Q: The target is ribonuclease VapC from Archaea, and the binder is a 92-residue minibinder.

Target sequence: MGVKICVDTDVIIEVLRGHEPAVGHIRELEEEGATFSTTSINVFELYYGALKSRKAEQNLNSVGKLLERLVILDFTAAVAERAGEILTELEAKGRAMALRDLFIGTTALVNGYTLLTRNVEHFKRIEGLKLLTVP
Starting binder sequence, the first template: MVKEELKELVEEIFKDEANTSLIGWTFLIALLQVANDDDDDDDDDIGSPKAAKNFYKTIKKDLESDNGLFKSEELKQMLIKAYKLFKKYQKQ

The two are predicted to dock like this:
């Protein structure tokens, strides 16, 4: 039973740039038999970023090809309900969370994925979410 | 000619995707984007020659080892060939 890894936008971008720490970490996880996913929110961020870039056509193609190799975790009604519960609990404690972080983190949590991100401190607020970072 | 040979090889490898690792797949994406890029922009960006070179450095031992990440010898040889074509293209 391999580890289930959900890859955040910032890590995906670093992998596409060939950035050694990100590529090396993904390589190690793959050698250990990991399954790789990302969320539909991350898909939005990647395509939006590509559309705004100077090399939009080429970057859209690269993003599209990469996404063919990832499991895409949808933002479902069940995920939305859980996200609402989490945000309510955080607000009861006087804490806030950006909606993109909440939706991505909750999607990974509900689907049983460990989230790989450079923004570990943002996601620690989601209880039960397993986190990894790029060294 | 070298540019077109690289594109054809990479596209052939993409068709055999069932055996391609995520890292191998992403390496091919980097090589293909360099081959499709006609401008002189030498940014440290997605699909740059630097990105392709950095990728290779990370996986070099896997390509040269019997016990590395890549299980298929055919895949390893095709990836090595693709990088050699990339290097040849970069020298032009």
């Amino acid at each position: 039973m391999g580890v289930k890894i959900c890859v955040d936008t910032d890590v995906i971008i670093e992998v596409l740039r060939g950035h050694e720490p990100a590529v090396g970490h993904i390589r190690e996880l793959e050698e250990e038999g990991a399954t790789f996913s990302t969320t539909s929110i991350n898909v939005f961020e990647l395509y939006y970023g590509a559309l705004k870039s100077r090399k939009a056509e080429q970057n859209l193609n690269s993003v599209g090809k990469l996404l063919e190799r990832l499991v895409i975790l949808d933002f479902t009604a069940a995920v939305a309900e859980r996200a609402g519960e989490i945000l309510t609990e955080l607000e009861a404690k006087g804490r806030a969370m950006a909606l993109r972080d909440l939706f991505i983190g909750t999607t990974a949590l509900v689907n049983g994925y460990t989230l790989l991100t450079r923004n570990v401190e943002h996601f620690k607020r989601i209880e039960g979410l397993k986190l990894l970072t790029v060294p | 000619m070298v540019k077109e040979e690289l594109k054809e090889l990479v596209e052939e490898i993409f068709k055999d995707e069932a055996n391609t690792s995520l890292i191998g797949w992403t390496f091919l994406i980097a090589l293909l984007q360099v081959a499709n890029d006609d401008d002189d922009d030498d940014d440290d960006d997605i699909g740059s020659p630097k990105a392709a070179k950095n990728f290779y450095k990370t996986i070099k031992k896997d390509l040269e080892s019997d016990n590395g990440l890549f299980k298929s010898e055919e895949l390893k040889q095709m990836l090595i060939k693709a990088y050699k074509l990339f290097k040849k293209y970069q020298k032009q």

Structures and verdicts alike come from computation here; no measured affinity stands behind any of them.

Take p.Ile29Tyr first. Ile29 is in the binder's helix 2 and packs against Ser62, Lys65 and Leu66 of the target. What does tyrosine do there?

A: The mutation is predicted to destabilize the complex, and by a large margin, so the template keeps Ile29. The model finds no reliable placement for Tyr29, which means its new contacts can't be read. A plausible reason is that a larger ring with a polar hydroxyl suits this partly greasy site less well than a compact aliphatic chain.

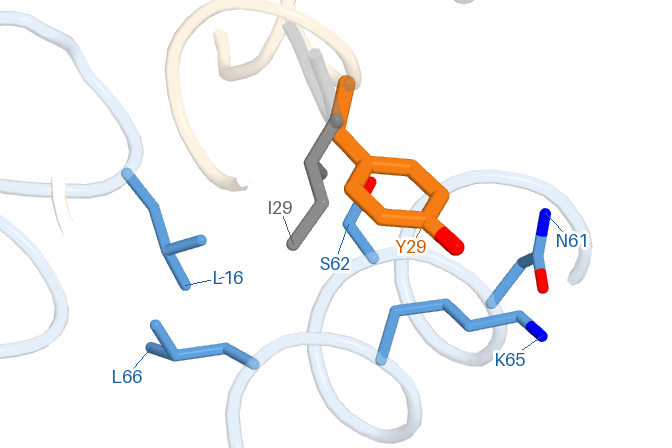
Close-up of p.Ile29Tyr, with the old side chain in gray, the new one in orange and target residues, including Ser62, Lys65 and Leu66, in blue. Each close-up shows one of several predicted models, with close polar atoms joined by dashes; the description keeps to bonds found in a majority of the models.

Q: Next is p.Glu17Asp, in the loop before helix 2. Glu17 reaches target Arg69 through a hydrogen bond from its backbone. Does shortening the side chain matter?

A: The predicted effect is neutral, and the template stays as it is. Asp17 makes the same backbone hydrogen bond to Arg69. That fits the chemistry: the negative charge is kept, and the contact that is seen doesn't depend on the side chain.

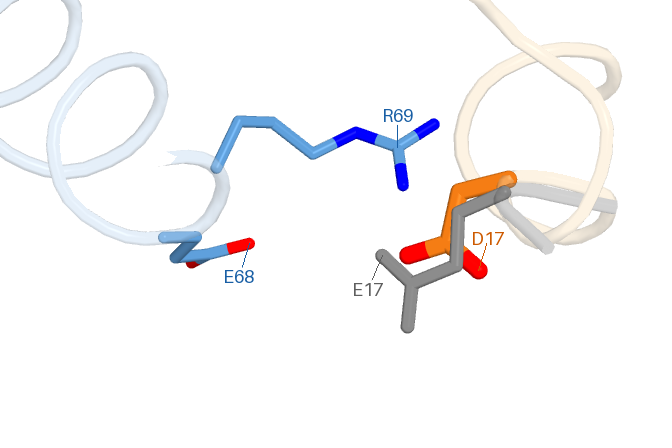
Close-up of p.Glu17Asp near target residues Glu68 and Arg69.

Q: Now p.Gln33Ala, further along helix 2. Gln33 packs on target Gln58 and hydrogen-bonds to Asn59 and Ser62. What happens when the amide goes?

A: The modelled interaction gets stronger, a plain gain, and Ala33 is carried into the template. Alanine still packs on Gln58, while both hydrogen bonds disappear. Elsewhere, binder Trp25 no longer packs on Lys65, and the salt bridge to target Arg54 passes from Asp41 and Asp43 to Asp42. The contacts alone don't explain the gain. One possible reason is that a small nonpolar residue avoids the cost of burying a polar amide.

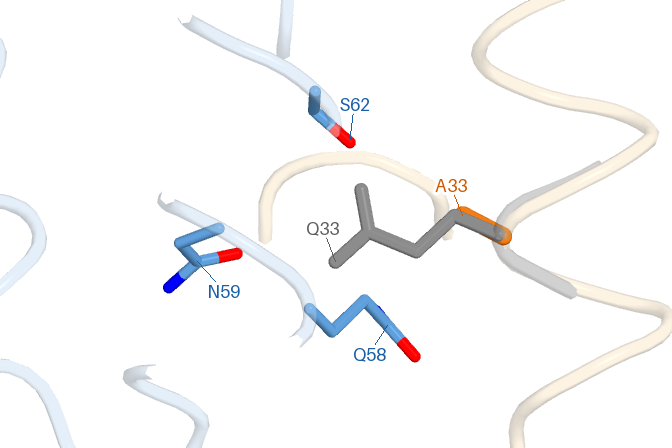
Close-up of p.Gln33Ala beside target residues Gln58, Asn59 and Ser62.

Q: With Ala33 in the template, consider p.Trp25Tyr. Trp25, also in helix 2, uses its side chain to hydrogen-bond to the backbone of target Lys65 and packs on Arg69. Can a smaller aromatic take over?

A: Not according to the model: the variant is predicted to destabilize the complex, and Trp25 stays. Tyr25 keeps the hydrogen bond and packs on both Lys65 and Arg69, so its own contacts don't account for the loss. Farther off, binder Asn19 loses its backbone hydrogen bond to Arg69, and Asn54 loses its hydrogen bond to the backbone of Gly18. Tyrosine's smaller aromatic surface may contribute.

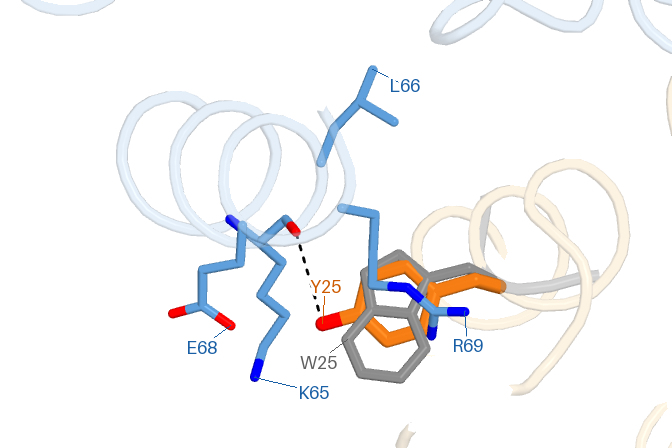
Close-up of p.Trp25Tyr among target residues Lys65, Leu66, Glu68 and Arg69.

Q: What about p.Leu69Trp? Leu69 lies in a loop after helix 3 and packs on target Arg27, Glu30 and Glu31.

A: The predicted effect is strongly negative, and the template keeps leucine. Trp69 packs on the same three residues, yet two hydrogen bonds vanish elsewhere: Ser21 to Glu30, and the backbone of Asn19 to Arg69. The likeliest reading is that tryptophan's bulk is hard to accommodate here, though the direct contacts don't show it.

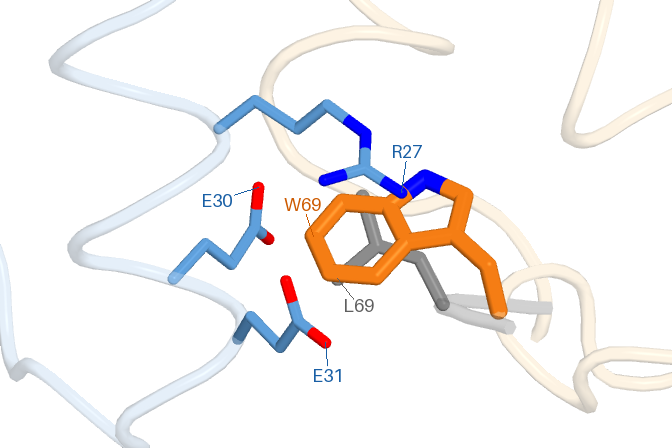
Close-up of p.Leu69Trp against target residues Arg27, Glu30 and Glu31.

Q: Turn to helix 3 and p.Phe55Ile. Phe55 packs on target Val15, Gly18 and Val23. Ile55 would be smaller and no longer aromatic.

A: This variant is predicted to stabilize the complex, again a plain gain, and Ile55 joins Ala33 in the template. Isoleucine keeps Gly18 and Val23 but gives up Val15. Meanwhile binder Ile29 gains packing on target Leu16, and Ile23 lets go of Arg27. A compact aliphatic chain may simply suit the space beside glycine and valine better than a flat ring does.

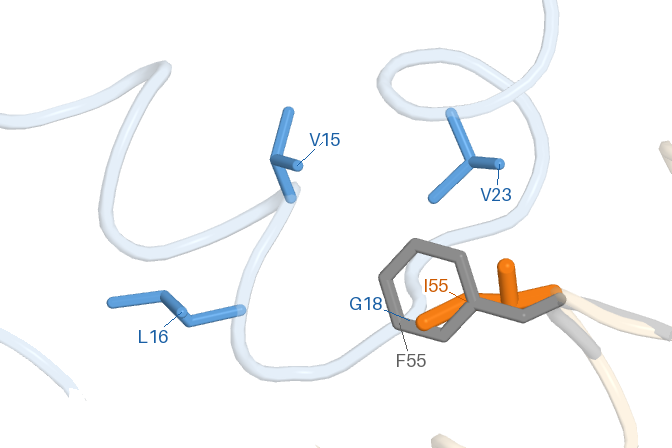
Close-up of p.Phe55Ile near target residues Val15, Leu16, Gly18 and Val23.

Q: One turn earlier in helix 3 is p.Ala51Leu. Ala51 packs on target Arg17. Does more nonpolar surface help?

A: The modelled interaction gets much weaker, so Ala51 remains. Leu51 does touch more, packing on Gly18 as well as Arg17. In exchange, binder Ile29 loses Leu16 and Asn54 loses its packing on Gly18, while Asp62 ends up close to target Glu31, which carries the same charge. Crowding by the larger side chain is a reasonable inference.

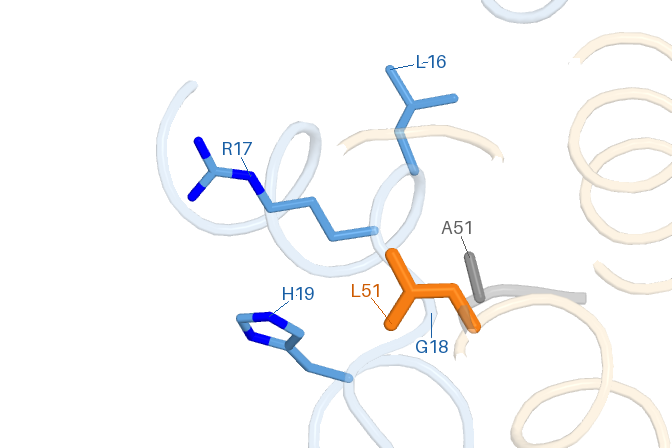
Close-up of p.Ala51Leu beside target residues Leu16, Arg17, Gly18 and His19.

Q: Then p.Lys91Ala, near the end of helix 4, where Lys91 has no lasting contact with the target.

A: The variant is predicted to be on a par with the template, which stays unchanged. Ala91 has no lasting contact either. A new backbone hydrogen bond from binder Thr20 to Arg69 appears without shifting the verdict. A neutral result is what one would expect from a side chain that isn't part of the interface.

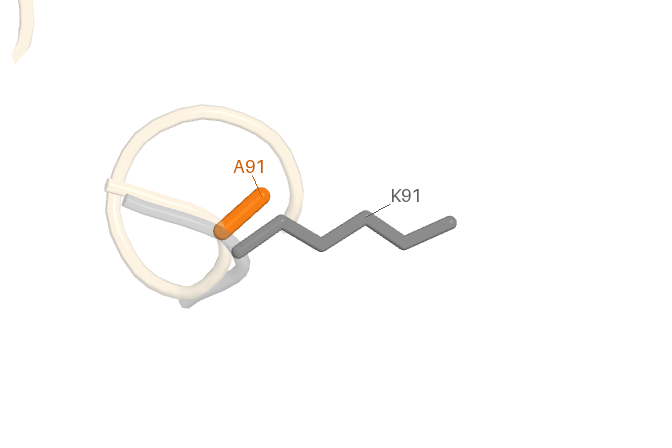
Close-up of p.Lys91Ala, with no target residue close enough to be drawn.

Q: And p.Asp40Pro? Asp40 belongs to the acidic loop between helices 2 and 3, but makes no steady contact itself.

A: No meaningful change is predicted, and the template is kept. Pro40 only grazes target Lys55, and Gly47 of the binder gains a backbone-to-backbone hydrogen bond with Leu16. Losing one negative charge here seems to cost little, perhaps because Asp40 isn't engaged with the target and other acids surround it.

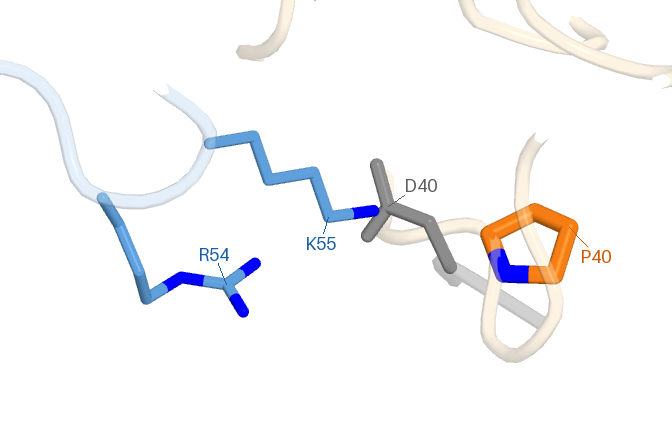
Close-up of p.Asp40Pro near target residues Arg54 and Lys55.

Q: Back to position 55, with p.Ile55Trp. In the template, Ile55 packs on target Gly18 and Val23.

A: The predicted effect is strongly negative, and Ile55 stays. Trp55 picks up a side-chain hydrogen bond to the backbone of Val15 and packs on Val15 and Val23, but Gly18 is lost. Nearby, Ile29 loses Leu16, Ile23 trades Val23 for Arg27, and the Asn19 backbone bond to Arg69 goes. Size is the probable problem: across the residues tried here, isoleucine is favored over phenylalanine, and tryptophan is also disfavored.

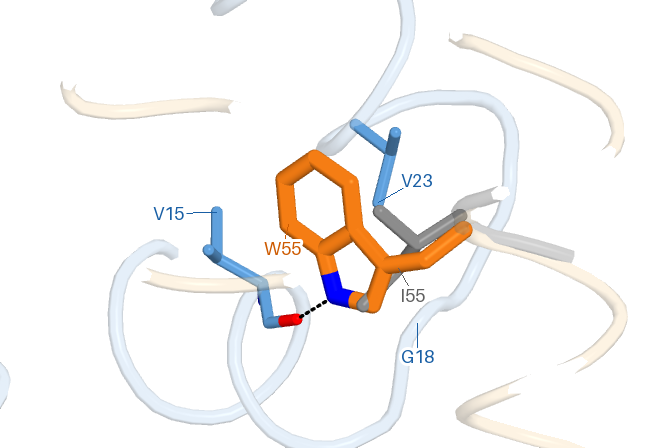
Close-up of p.Ile55Trp beside target residues Val15, Gly18 and Val23.

Q: In the acidic loop again, p.Asp44Tyr. The backbone of Asp44 hydrogen-bonds to target Arg17.

A: The variant is predicted to destabilize the complex, so aspartate is retained. Tyr44 keeps that backbone bond, and Gly47 gains one with the backbone of Leu16, but the neighboring Asp45 loses its salt bridge with Arg54. Swapping an acid for a bulky neutral ring may weaken the attraction between this loop and the target's basic residues.

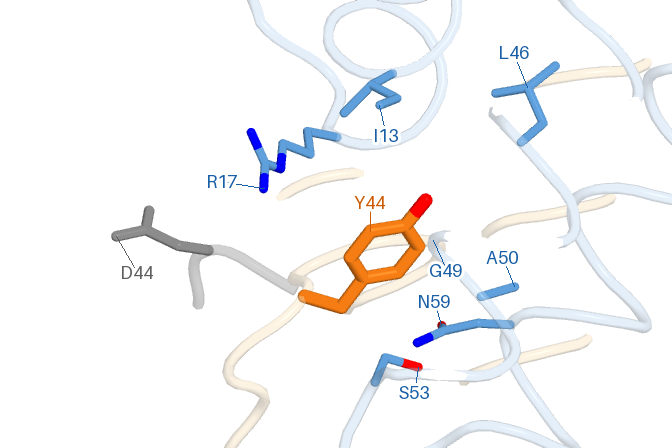
Close-up of p.Asp44Tyr, with the old binder laid onto the new pose, near target residues that include Arg17, Ser53 and Asn59.

Q: Consider a full charge reversal, p.Asp62Arg. Asp62 sits in helix 3 and forms a salt bridge with target Arg27.

A: The modelled interaction gets weaker, and Asp62 stays in the template. Arg62 finds a new salt bridge with Glu31, yet it also packs on Arg27, setting two positive charges side by side. Binder Ser21 loses Glu30 and Ile29 loses Leu16, while backbone bonds around Arg69 and Arg27 rearrange. Repulsion from Arg27 is the likely cost, and the bridge to Glu31 doesn't appear to repay it.

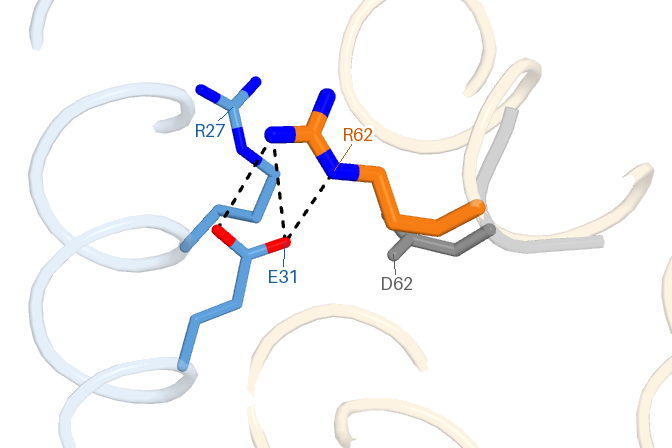
Close-up of p.Asp62Arg between target residues Arg27 and Glu31.

Q: Position 40 comes up once more, as p.Asp40Asn. This removes the charge but almost none of the size.

A: The prediction barely moves, and the template is unchanged. Asn40, like Asp40, has no steady contact with the target, and no other contacts shift. Together with the proline variant, this suggests that the charge at position 40 contributes little.

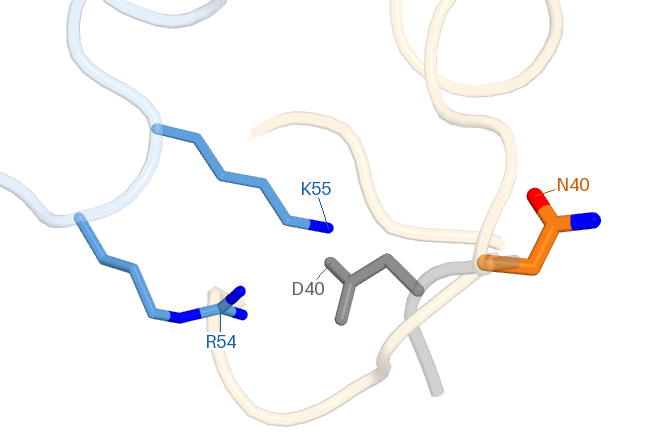
Close-up of p.Asp40Asn near target residues Arg54 and Lys55.

Q: Helix 1 has p.Phe14Tyr. Phe14 packs on target Lys65, and tyrosine would add a hydroxyl to the ring.

A: The predicted effect is negative, and Phe14 is kept. Tyr14 still packs on Lys65 and even gains a hydrogen bond to Glu68. Against that, Ser21 loses its bond to Glu30, Ile29 loses Leu16, and Asp62 comes close to the like-charged Glu31. The extra polarity may cost more than the new hydrogen bond returns.

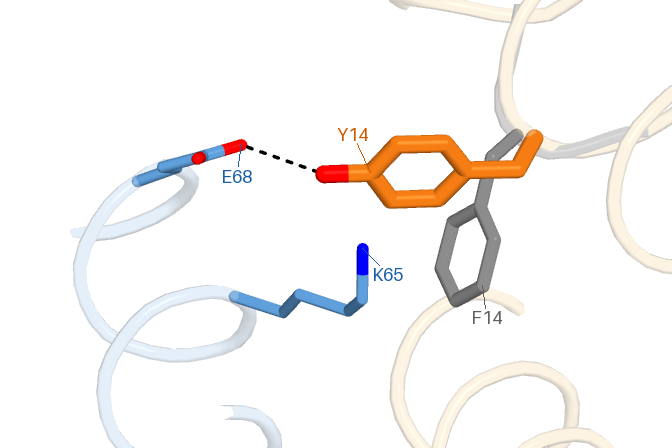
Close-up of p.Phe14Tyr beside target residues Lys65 and Glu68.

Q: At the same position, p.Phe14Val stays nonpolar but gives up the ring that lies against Lys65.

A: This variant too is predicted to destabilize the complex, and the template holds. Val14 has no steady contact with the target, so the packing on Lys65 is gone. The Ser21 bond to Glu30 and the Ile29 packing on Leu16 are lost as well. Valine is probably too small to cover the lysine as phenylalanine does.

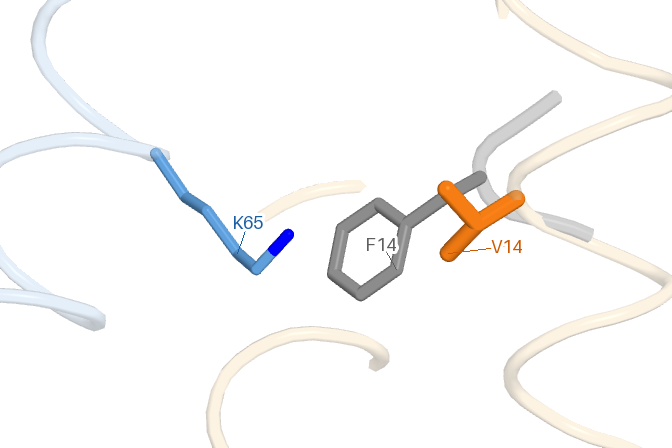
Close-up of p.Phe14Val near target residue Lys65.

Q: Now p.Leu69Glu, in the loop after helix 3. In the current template Leu69 packs on target Glu30 and Glu31.

A: A large destabilization is predicted, and leucine stays. Glu69 puts a negative charge close to two others, Glu30 and Glu31, and Asp62 also ends up near Glu31. Ser21 loses its hydrogen bond to Glu30, and Ile29 its packing on Leu16. Charge repulsion is the natural inference.

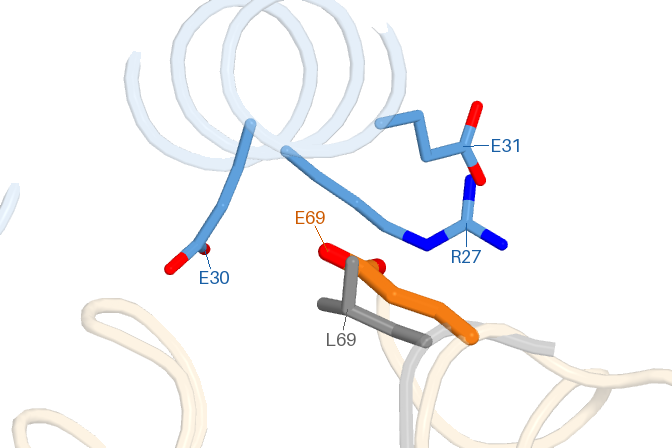
Close-up of p.Leu69Glu facing target residues Arg27, Glu30 and Glu31.

Q: Finally for helix 2, p.Leu22Ala. Leu22 packs on target Ile26, Phe36 and Leu70, and its backbone hydrogen-bonds to Glu30.

A: The variant is predicted to weaken binding, so Leu22 is kept. Ala22 retains the backbone bond and some packing on Phe36, but Ile26 and Leu70 are no longer covered. Because the backbone bond survives, the loss most likely reflects missing nonpolar surface.

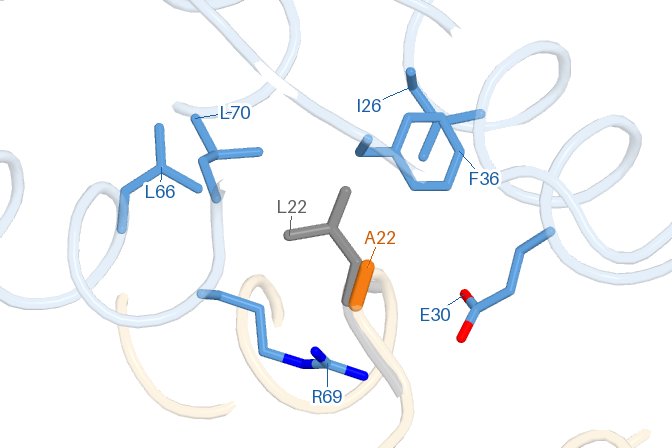
Close-up of p.Leu22Ala near target residues Ile26, Glu30, Phe36 and Leu70.

Q: Which design is the overall best, and how does it differ from the start?

A: It is the template carrying p.Gln33Ala + p.Phe55Ile, and the modelled interaction is far stronger than for the starting design.

Final binder sequence: MVKEELKELVEEIFKDEANTSLIGWTFLIALLAVANDDDDDDDDDIGSPKAAKNIYKTIKKDLESDNGLFKSEELKQMLIKAYKLFKKYQKQ

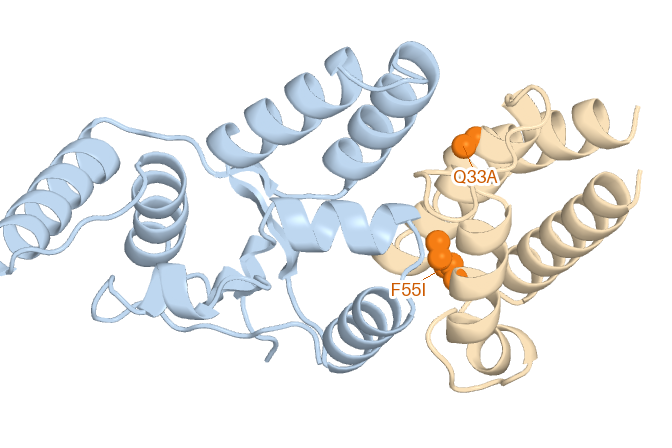
The whole final complex, with the target in pale blue, the binder in pale orange and the side chains that differ from the start as orange spheres.

Q: So what does this target want from a binder?

A: The predictions favor a nonpolar helix 2 with well-chosen sizes. Leucine at 22 covers Ile26, Phe36 and Leu70, isoleucine at 29 covers Leu16 and Leu66, and tryptophan at 25 does better than tyrosine against Lys65, Glu68 and Arg69. Position 33, over Gln58, favors small alanine over glutamine, even at the price of two hydrogen bonds. In helix 1, position 14 favors phenylalanine, since neither a polar ring nor a small aliphatic chain replaces it over Lys65.

Helix 3 needs restraint. Alanine at 51 is preferred to leucine beside Arg17, and isoleucine at 55 is preferred to either aromatic tried beside Gly18 and Val23. More contact is not automatically better.

Charge should complement the target. Aspartate at 62 suits Arg27, and the acidic loop faces Arg54 and Lys55. Within that loop, position 44 doesn't welcome tyrosine, while position 40 tolerates both changes tried. Near Glu30 and Glu31, position 69 favors leucine: glutamate brings repulsion, and tryptophan also fares badly.

What to avoid, then, is bulk at 51, 55 and 69, added polarity at 14, and like charges facing Arg27 or the Glu30–Glu31 pair. Positions 17 and 91 accept the single changes tried, which doesn't show that they would accept any residue. All of this describes what the model prefers, and whether the final design binds remains unknown.